Mutating an antibody Fv against ribosome-binding factor A

The target was ribosome-binding factor A from Alphaproteobacteria, a protein that helps the small ribosomal subunit mature. Its site comprised a helical stretch near the C-terminus, the loop leading into it and neighbouring strands.

Target sequence: MPSSAPSQRQLRVGEQARHALSDVLQREDMRDPALEGAVISVSEVRMSPDLKIATVFVSPLSGDKEAIIAALNRHARYIRGRVSPALRQMKYMPEFRFHLDTSYENFEKIDRILRSPEVARDLGDADDEDDNG

Starting Fv: VH: QVQLVQSGAEVKKPGSSVKVSCKASGYIDDKLLIHWVRQAPGQGLEWMGIILVSYGGAYYNQRFKGRVTITADESTSTAYMELSSLRSEDTAVYYCARYYQFTPSLEYWGQGTLVTVSS VL: DIVMTQTPLSLSVTPGQPASISCRSSQSLLLNPDNTLLHWYLQKPGQSPQLLIYKASNRASGVPDRFSGSGSGTDFTLKISRVEAEDVGVYYCMQTLELPVTFGQGTKLEIK

The structures and binding outcomes described here all came from computer prediction, and none was measured. Binder residues are labelled heavy or light and numbered sequentially along each chain, not by an antibody scheme.

In the starting Fv, the initial working design, heavy L33, I50, Y59 and Y99 covered the target's hydrophobic helix face of F107, I110, I113 and L114. Heavy Y100 and F102 reached the strands, while the light chain mainly met the target's polar T102, E105 and N106.

The first design paired heavy G57Q with heavy P104Y and ranked lower. Heavy G57 in CDR-H2 had grazed target L114 and V119, and heavy P104 in CDR-H3 had rested against target S103 and N106. Either larger side chain might have crowded the interface, but no reliable pose emerged to show it.

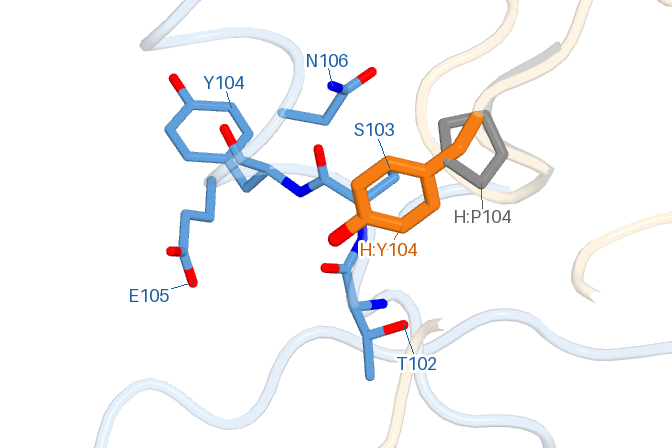
Heavy P104Y overlaid on the earlier pose, with the old side chain gray, the new one orange and target T102 through N106 blue. Here and below, any dashes link polar atoms that lie close in one sampled model; only those that persist from model to model count as bonds in the text.

With heavy A58I and Y99V, computed binding went down. Heavy A58 had made only glancing contact, whereas heavy Y99 had hydrogen-bonded to target N106 and the F107 backbone and lain against F107 and I110. The new complex was uncertain, though losing tyrosine's ring and hydroxyl was a plausible cost.

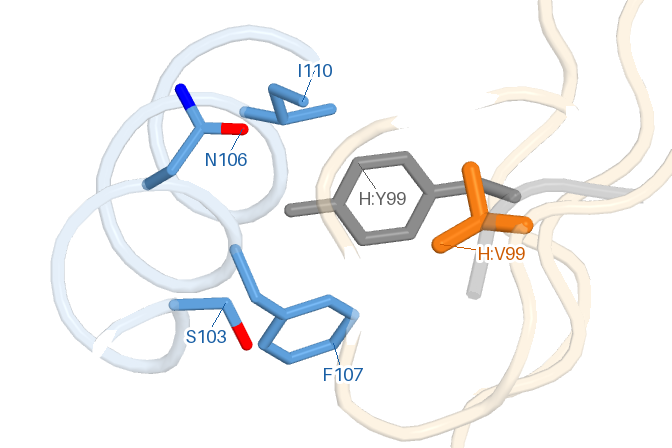
Heavy Y99V overlaid on the earlier pose, near target N106, F107 and I110.

Heavy I50R with light D34R was predicted to be harmful. Heavy I50 had touched target L114, and light D34 in CDR-L1 had sat against target T102, near the like-charged E66. Placing arginine on a hydrophobic patch may have outweighed any relief of repulsion, but the Fv could not be placed confidently.

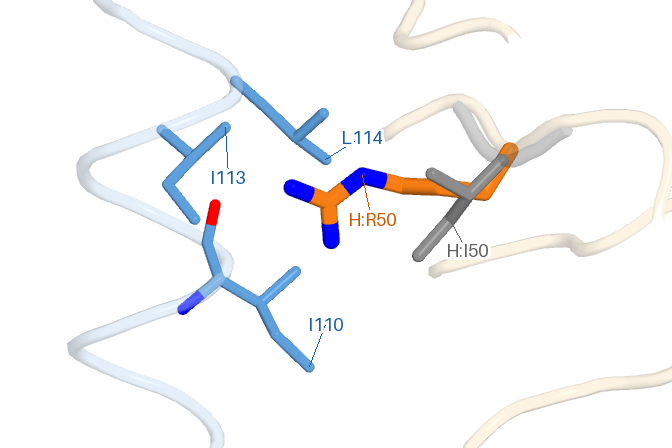
Heavy I50R overlaid on the earlier pose, beside target I110, I113 and L114.

The design carrying heavy Y55T and Y100F ranked lower. Heavy Y55 in CDR-H2 had leaned on target R115, and heavy Y100 had hydrogen-bonded to target E44 and R46. The mutations shortened one side chain and removed the other's hydroxyl, and without a dependable pose either remained suspect.

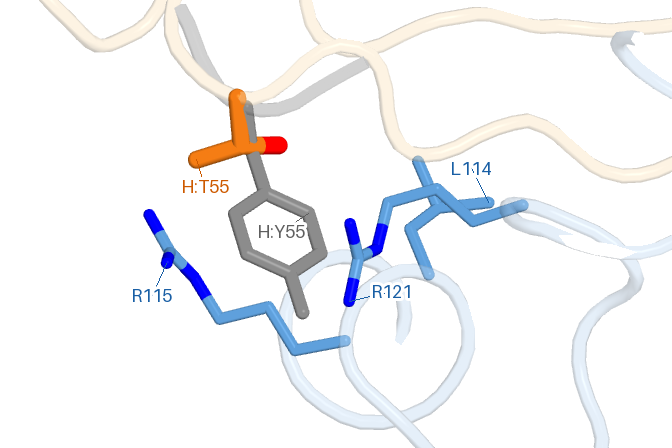
Heavy Y55T overlaid on the earlier pose, near target L114, R115 and R121.

Heavy K31S and Y55R left computed binding about level, and were not kept. In CDR-H1, the serine retained lysine's contact with target F107 but lost Y104. The arginine lay against target R115 despite their like charges, while the pose shifted and heavy I50 left target L114.

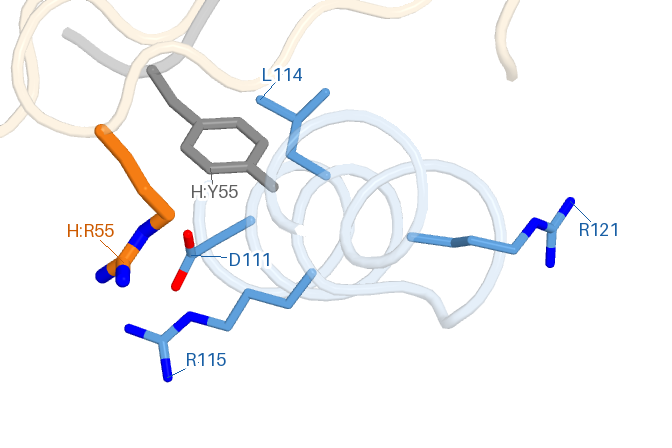
Heavy Y55R with target D111, L114, R115 and R121.

Combining heavy K31F with light D34G sent computed binding down. The lysine had contacted target Y104 and F107, and the aspartate target T102. A ring might seem suited to those aromatic neighbours, but no trustworthy pose was available to explain the result.

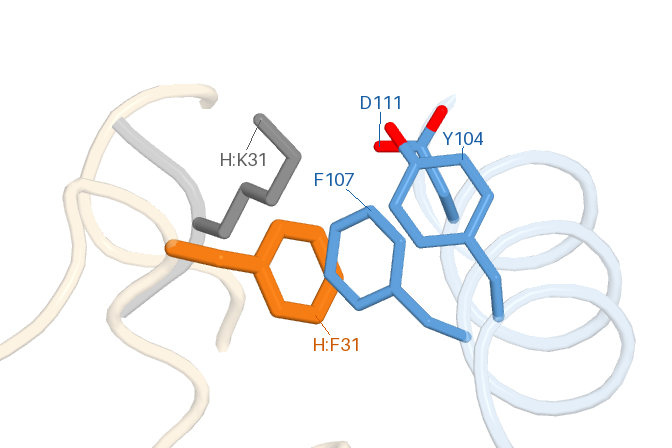
Heavy K31F overlaid on the earlier pose, near target Y104, F107 and D111.

Heavy Y55R with heavy Q101N was predicted to be harmless, with no gain to carry forward. The arginine formed a salt bridge with target D111 while staying close to R115. In CDR-H3, the asparagine hydrogen-bonded to target S103, as the glutamine's backbone had. A shift in pose cost packing on target L114 and F107, perhaps offsetting the bridge.

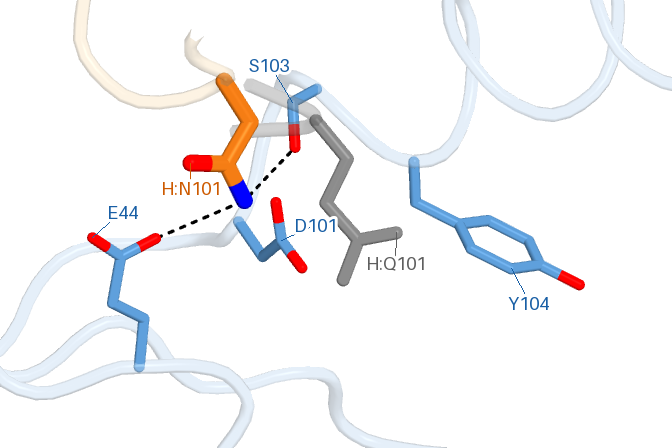
Heavy Q101N with target E44, D101, S103 and Y104.

Heavy L52S and Y55S, both in CDR-H2, together ranked lower. The leucine had brushed target D111, L114 and R115, and the tyrosine had rested on R115. Serines probably offered too little surface there, although the resulting pose was unreliable.

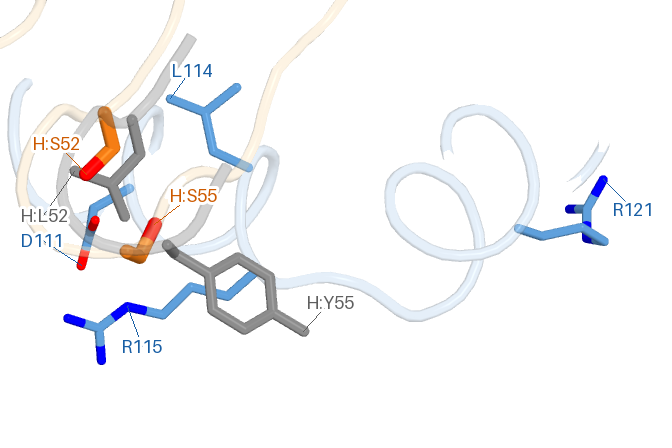
Heavy Y55S and L52S with target D111, L114, R115 and R121.

Heavy D29F and Q101H sent computed binding sharply up, giving a new working design. Heavy D29 in CDR-H1 had lacked a steady partner, but phenylalanine reached target E15 on another helix. Where glutamine had offered a backbone bond to target S103, histidine nestled against S43, E44 and Y104 and hydrogen-bonded to E44 and D101. A ring able to donate hydrogen bonds plausibly suited this acidic area, though neither mutation was tested alone.

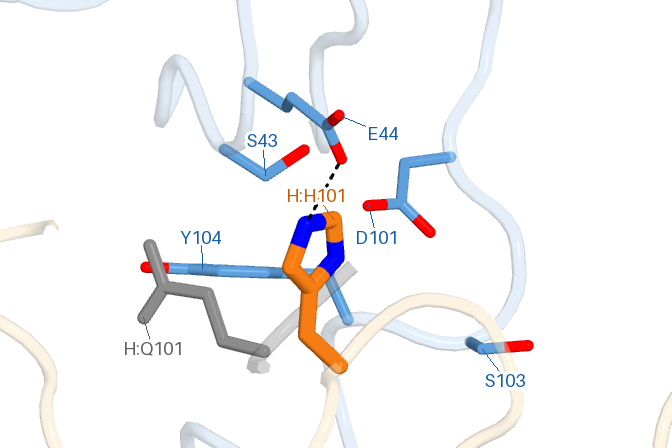
Heavy Q101H with target S43, E44, D101, S103 and Y104.

Heavy D30T ranked far lower than this new working design. The aspartate had formed a salt bridge with target R18 while lying near the like-charged E15. Losing the bridge may have mattered, but the mutant's placement was too uncertain to tell.

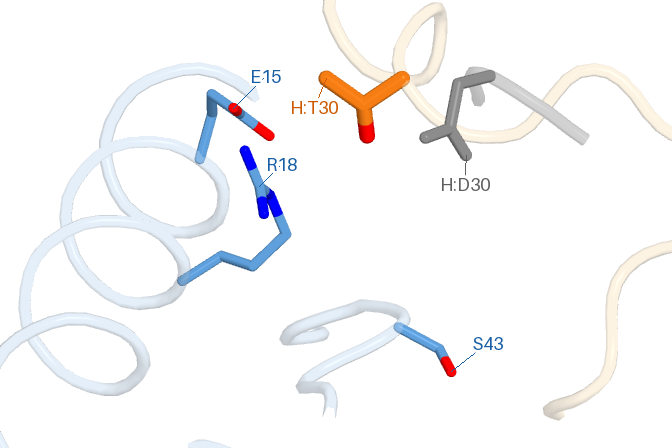
Heavy D30T with target E15, R18 and S43.

Heavy D30T together with heavy P104S ranked higher, and both entered the working design. Threonine replaced the mixed attraction and repulsion with hydrogen bonds to target E15 and R18. Serine only skimmed target S103, giving up proline's packing on S103 and N106. Since D30T alone had ranked far lower, P104S made the difference in that background, perhaps by letting CDR-H3 resettle: heavy H101 gained contact with target S103, and heavy F102 with target E44 and D101. Whether serine would help alone was untested.

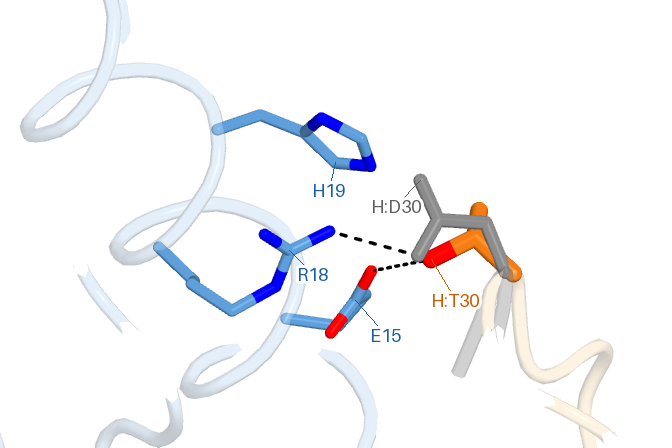
Heavy D30T with target E15, R18 and H19.

Heavy G57D was predicted to be very harmful. The glycine had lightly touched target L114, V119 and L123. No convincing pose resulted, but added bulk and charge probably fitted this hydrophobic corner poorly, consistent with the earlier design containing heavy G57Q.

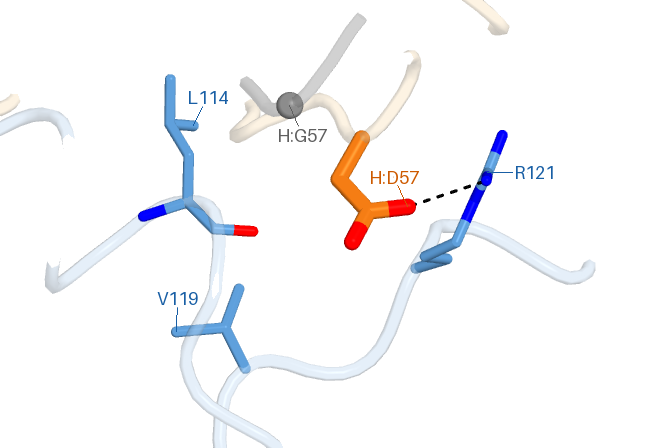
Heavy G57D with target L114, V119 and R121.

With heavy H101F and light D34G, computed binding went far down. Phenylalanine still met target S43 and Y104 but lost histidine's contact with S103 and hydrogen bond to D101, while glycine let go of target T102. A ring alone may not have sufficed at heavy 101. However, both designs containing light D34G had ranked lower, so the blame could not be assigned.

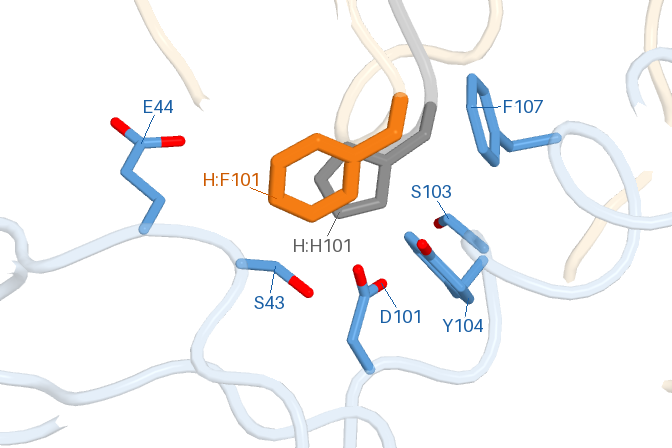
Heavy H101F with target S43, D101, S103 and Y104.

Heavy Y55V plus light L97D ranked lower. Valine kept tyrosine's contact with target R115 but not L123, and in CDR-L3 the backbone hydrogen bond to target K109 faded to a slight touch. Placing an acid near that lysine produced no salt bridge. Heavy I50 and L52 gained packing on target L114, while heavy T30 lost its bond to target E15.

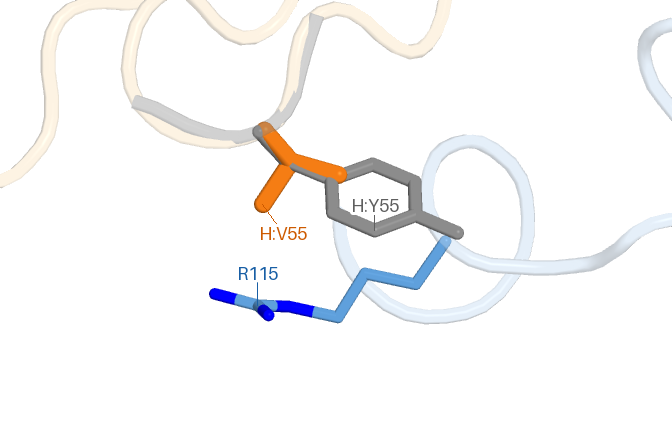
Heavy Y55V beside target R115, with the old binder overlaid on the new pose.

Heavy L33F with heavy A58I was predicted to be harmful. In CDR-H1, phenylalanine extended leucine's coverage of target F107 and I110 to D111 and L114, while isoleucine remained as peripheral as alanine. Heavy K31 left target Y104 for a salt bridge with D111, near the like-charged R115. The contacts did not clearly explain the decline.

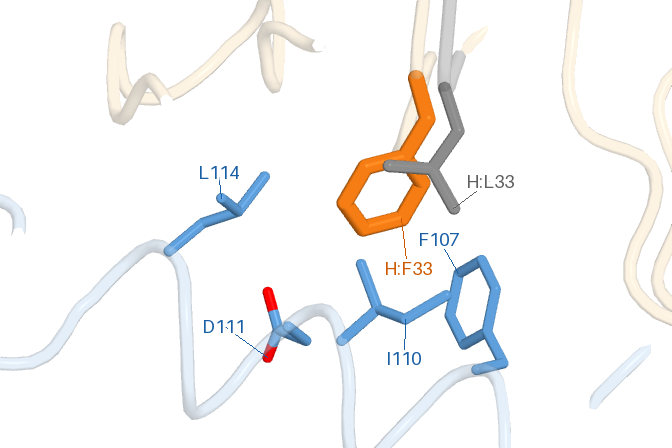
Heavy L33F with target F107, I110, D111 and L114.

Heavy L32D made computed binding go up and joined the working design. Neither side chain at this CDR-H1 position touched the target steadily, so the effect was presumably indirect, perhaps through loop shape. Heavy I50 and L52 settled onto target L114, and heavy L52 onto target R115 as well. The losses included heavy T30's bond to target R18 and heavy K31's contact with target Y104.

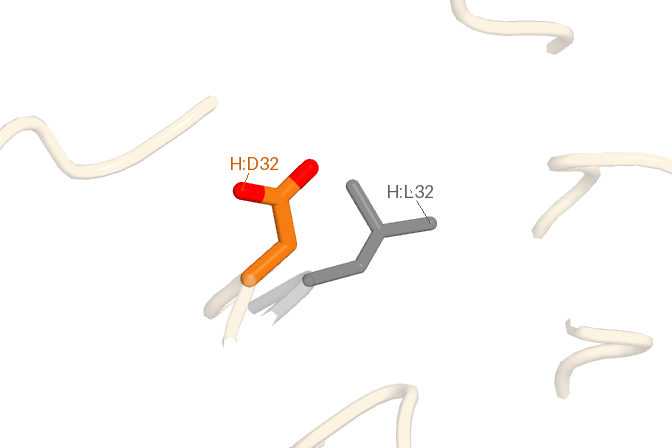
Heavy L32D, with no target residue near enough to be drawn.

This was the best design overall. It carried heavy D29F, D30T, L32D, Q101H and P104S with an unchanged light chain, ranked far higher than the start and had a confidently predicted interface.

Final Fv: VH: QVQLVQSGAEVKKPGSSVKVSCKASGYIFTKDLIHWVRQAPGQGLEWMGIILVSYGGAYYNQRFKGRVTITADESTSTAYMELSSLRSEDTAVYYCARYYHFTSSLEYWGQGTLVTVSS VL: DIVMTQTPLSLSVTPGQPASISCRSSQSLLLNPDNTLLHWYLQKPGQSPQLLIYKASNRASGVPDRFSGSGSGTDFTLKISRVEAEDVGVYYCMQTLELPVTFGQGTKLEIK

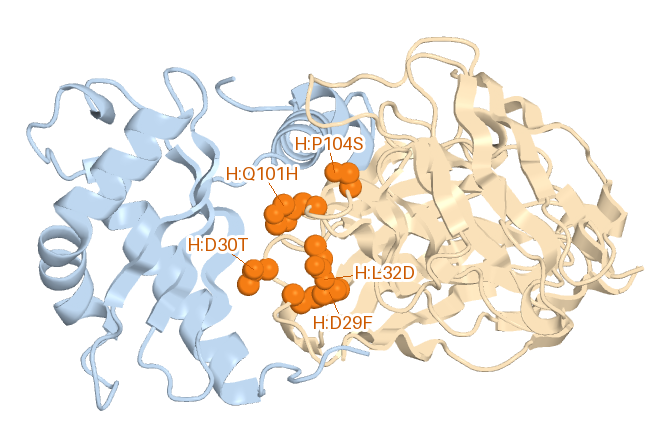
The whole final complex, with the target pale blue, the binder pale orange and the mutated side chains as orange spheres.

The predictions favored hydrophobic cover for target F107, I110 and L114, supplied by heavy L33, I50, L52, Y55 and Y99 and light L99. Beside it they favored rings and hydrogen-bonding groups: heavy Y100 at target R46, heavy H101 at target D101, and heavy F102 across the strands. Light N32, N35 and K55 provided polar partners for target E105, T102 and S103, and the CDR-L3 backbone bonded to target N106 and K109. Target E15 was ultimately met by heavy I28 and T30 rather than F29. That small, neutral threonine was favored only alongside serine at heavy 104, and aspartate was preferred to leucine at heavy 32.

The clearest thing to avoid was aspartate in place of heavy G57. On the weaker evidence of paired mutations, the predictions also favored a long side chain at heavy 55, tyrosines at heavy 99 and 100, and a polar ring at heavy 101. They disfavored arginine at heavy 50, aromatic bulk at heavy 31, 33 or 104, isoleucine at heavy 58, and glycine or arginine at light 34.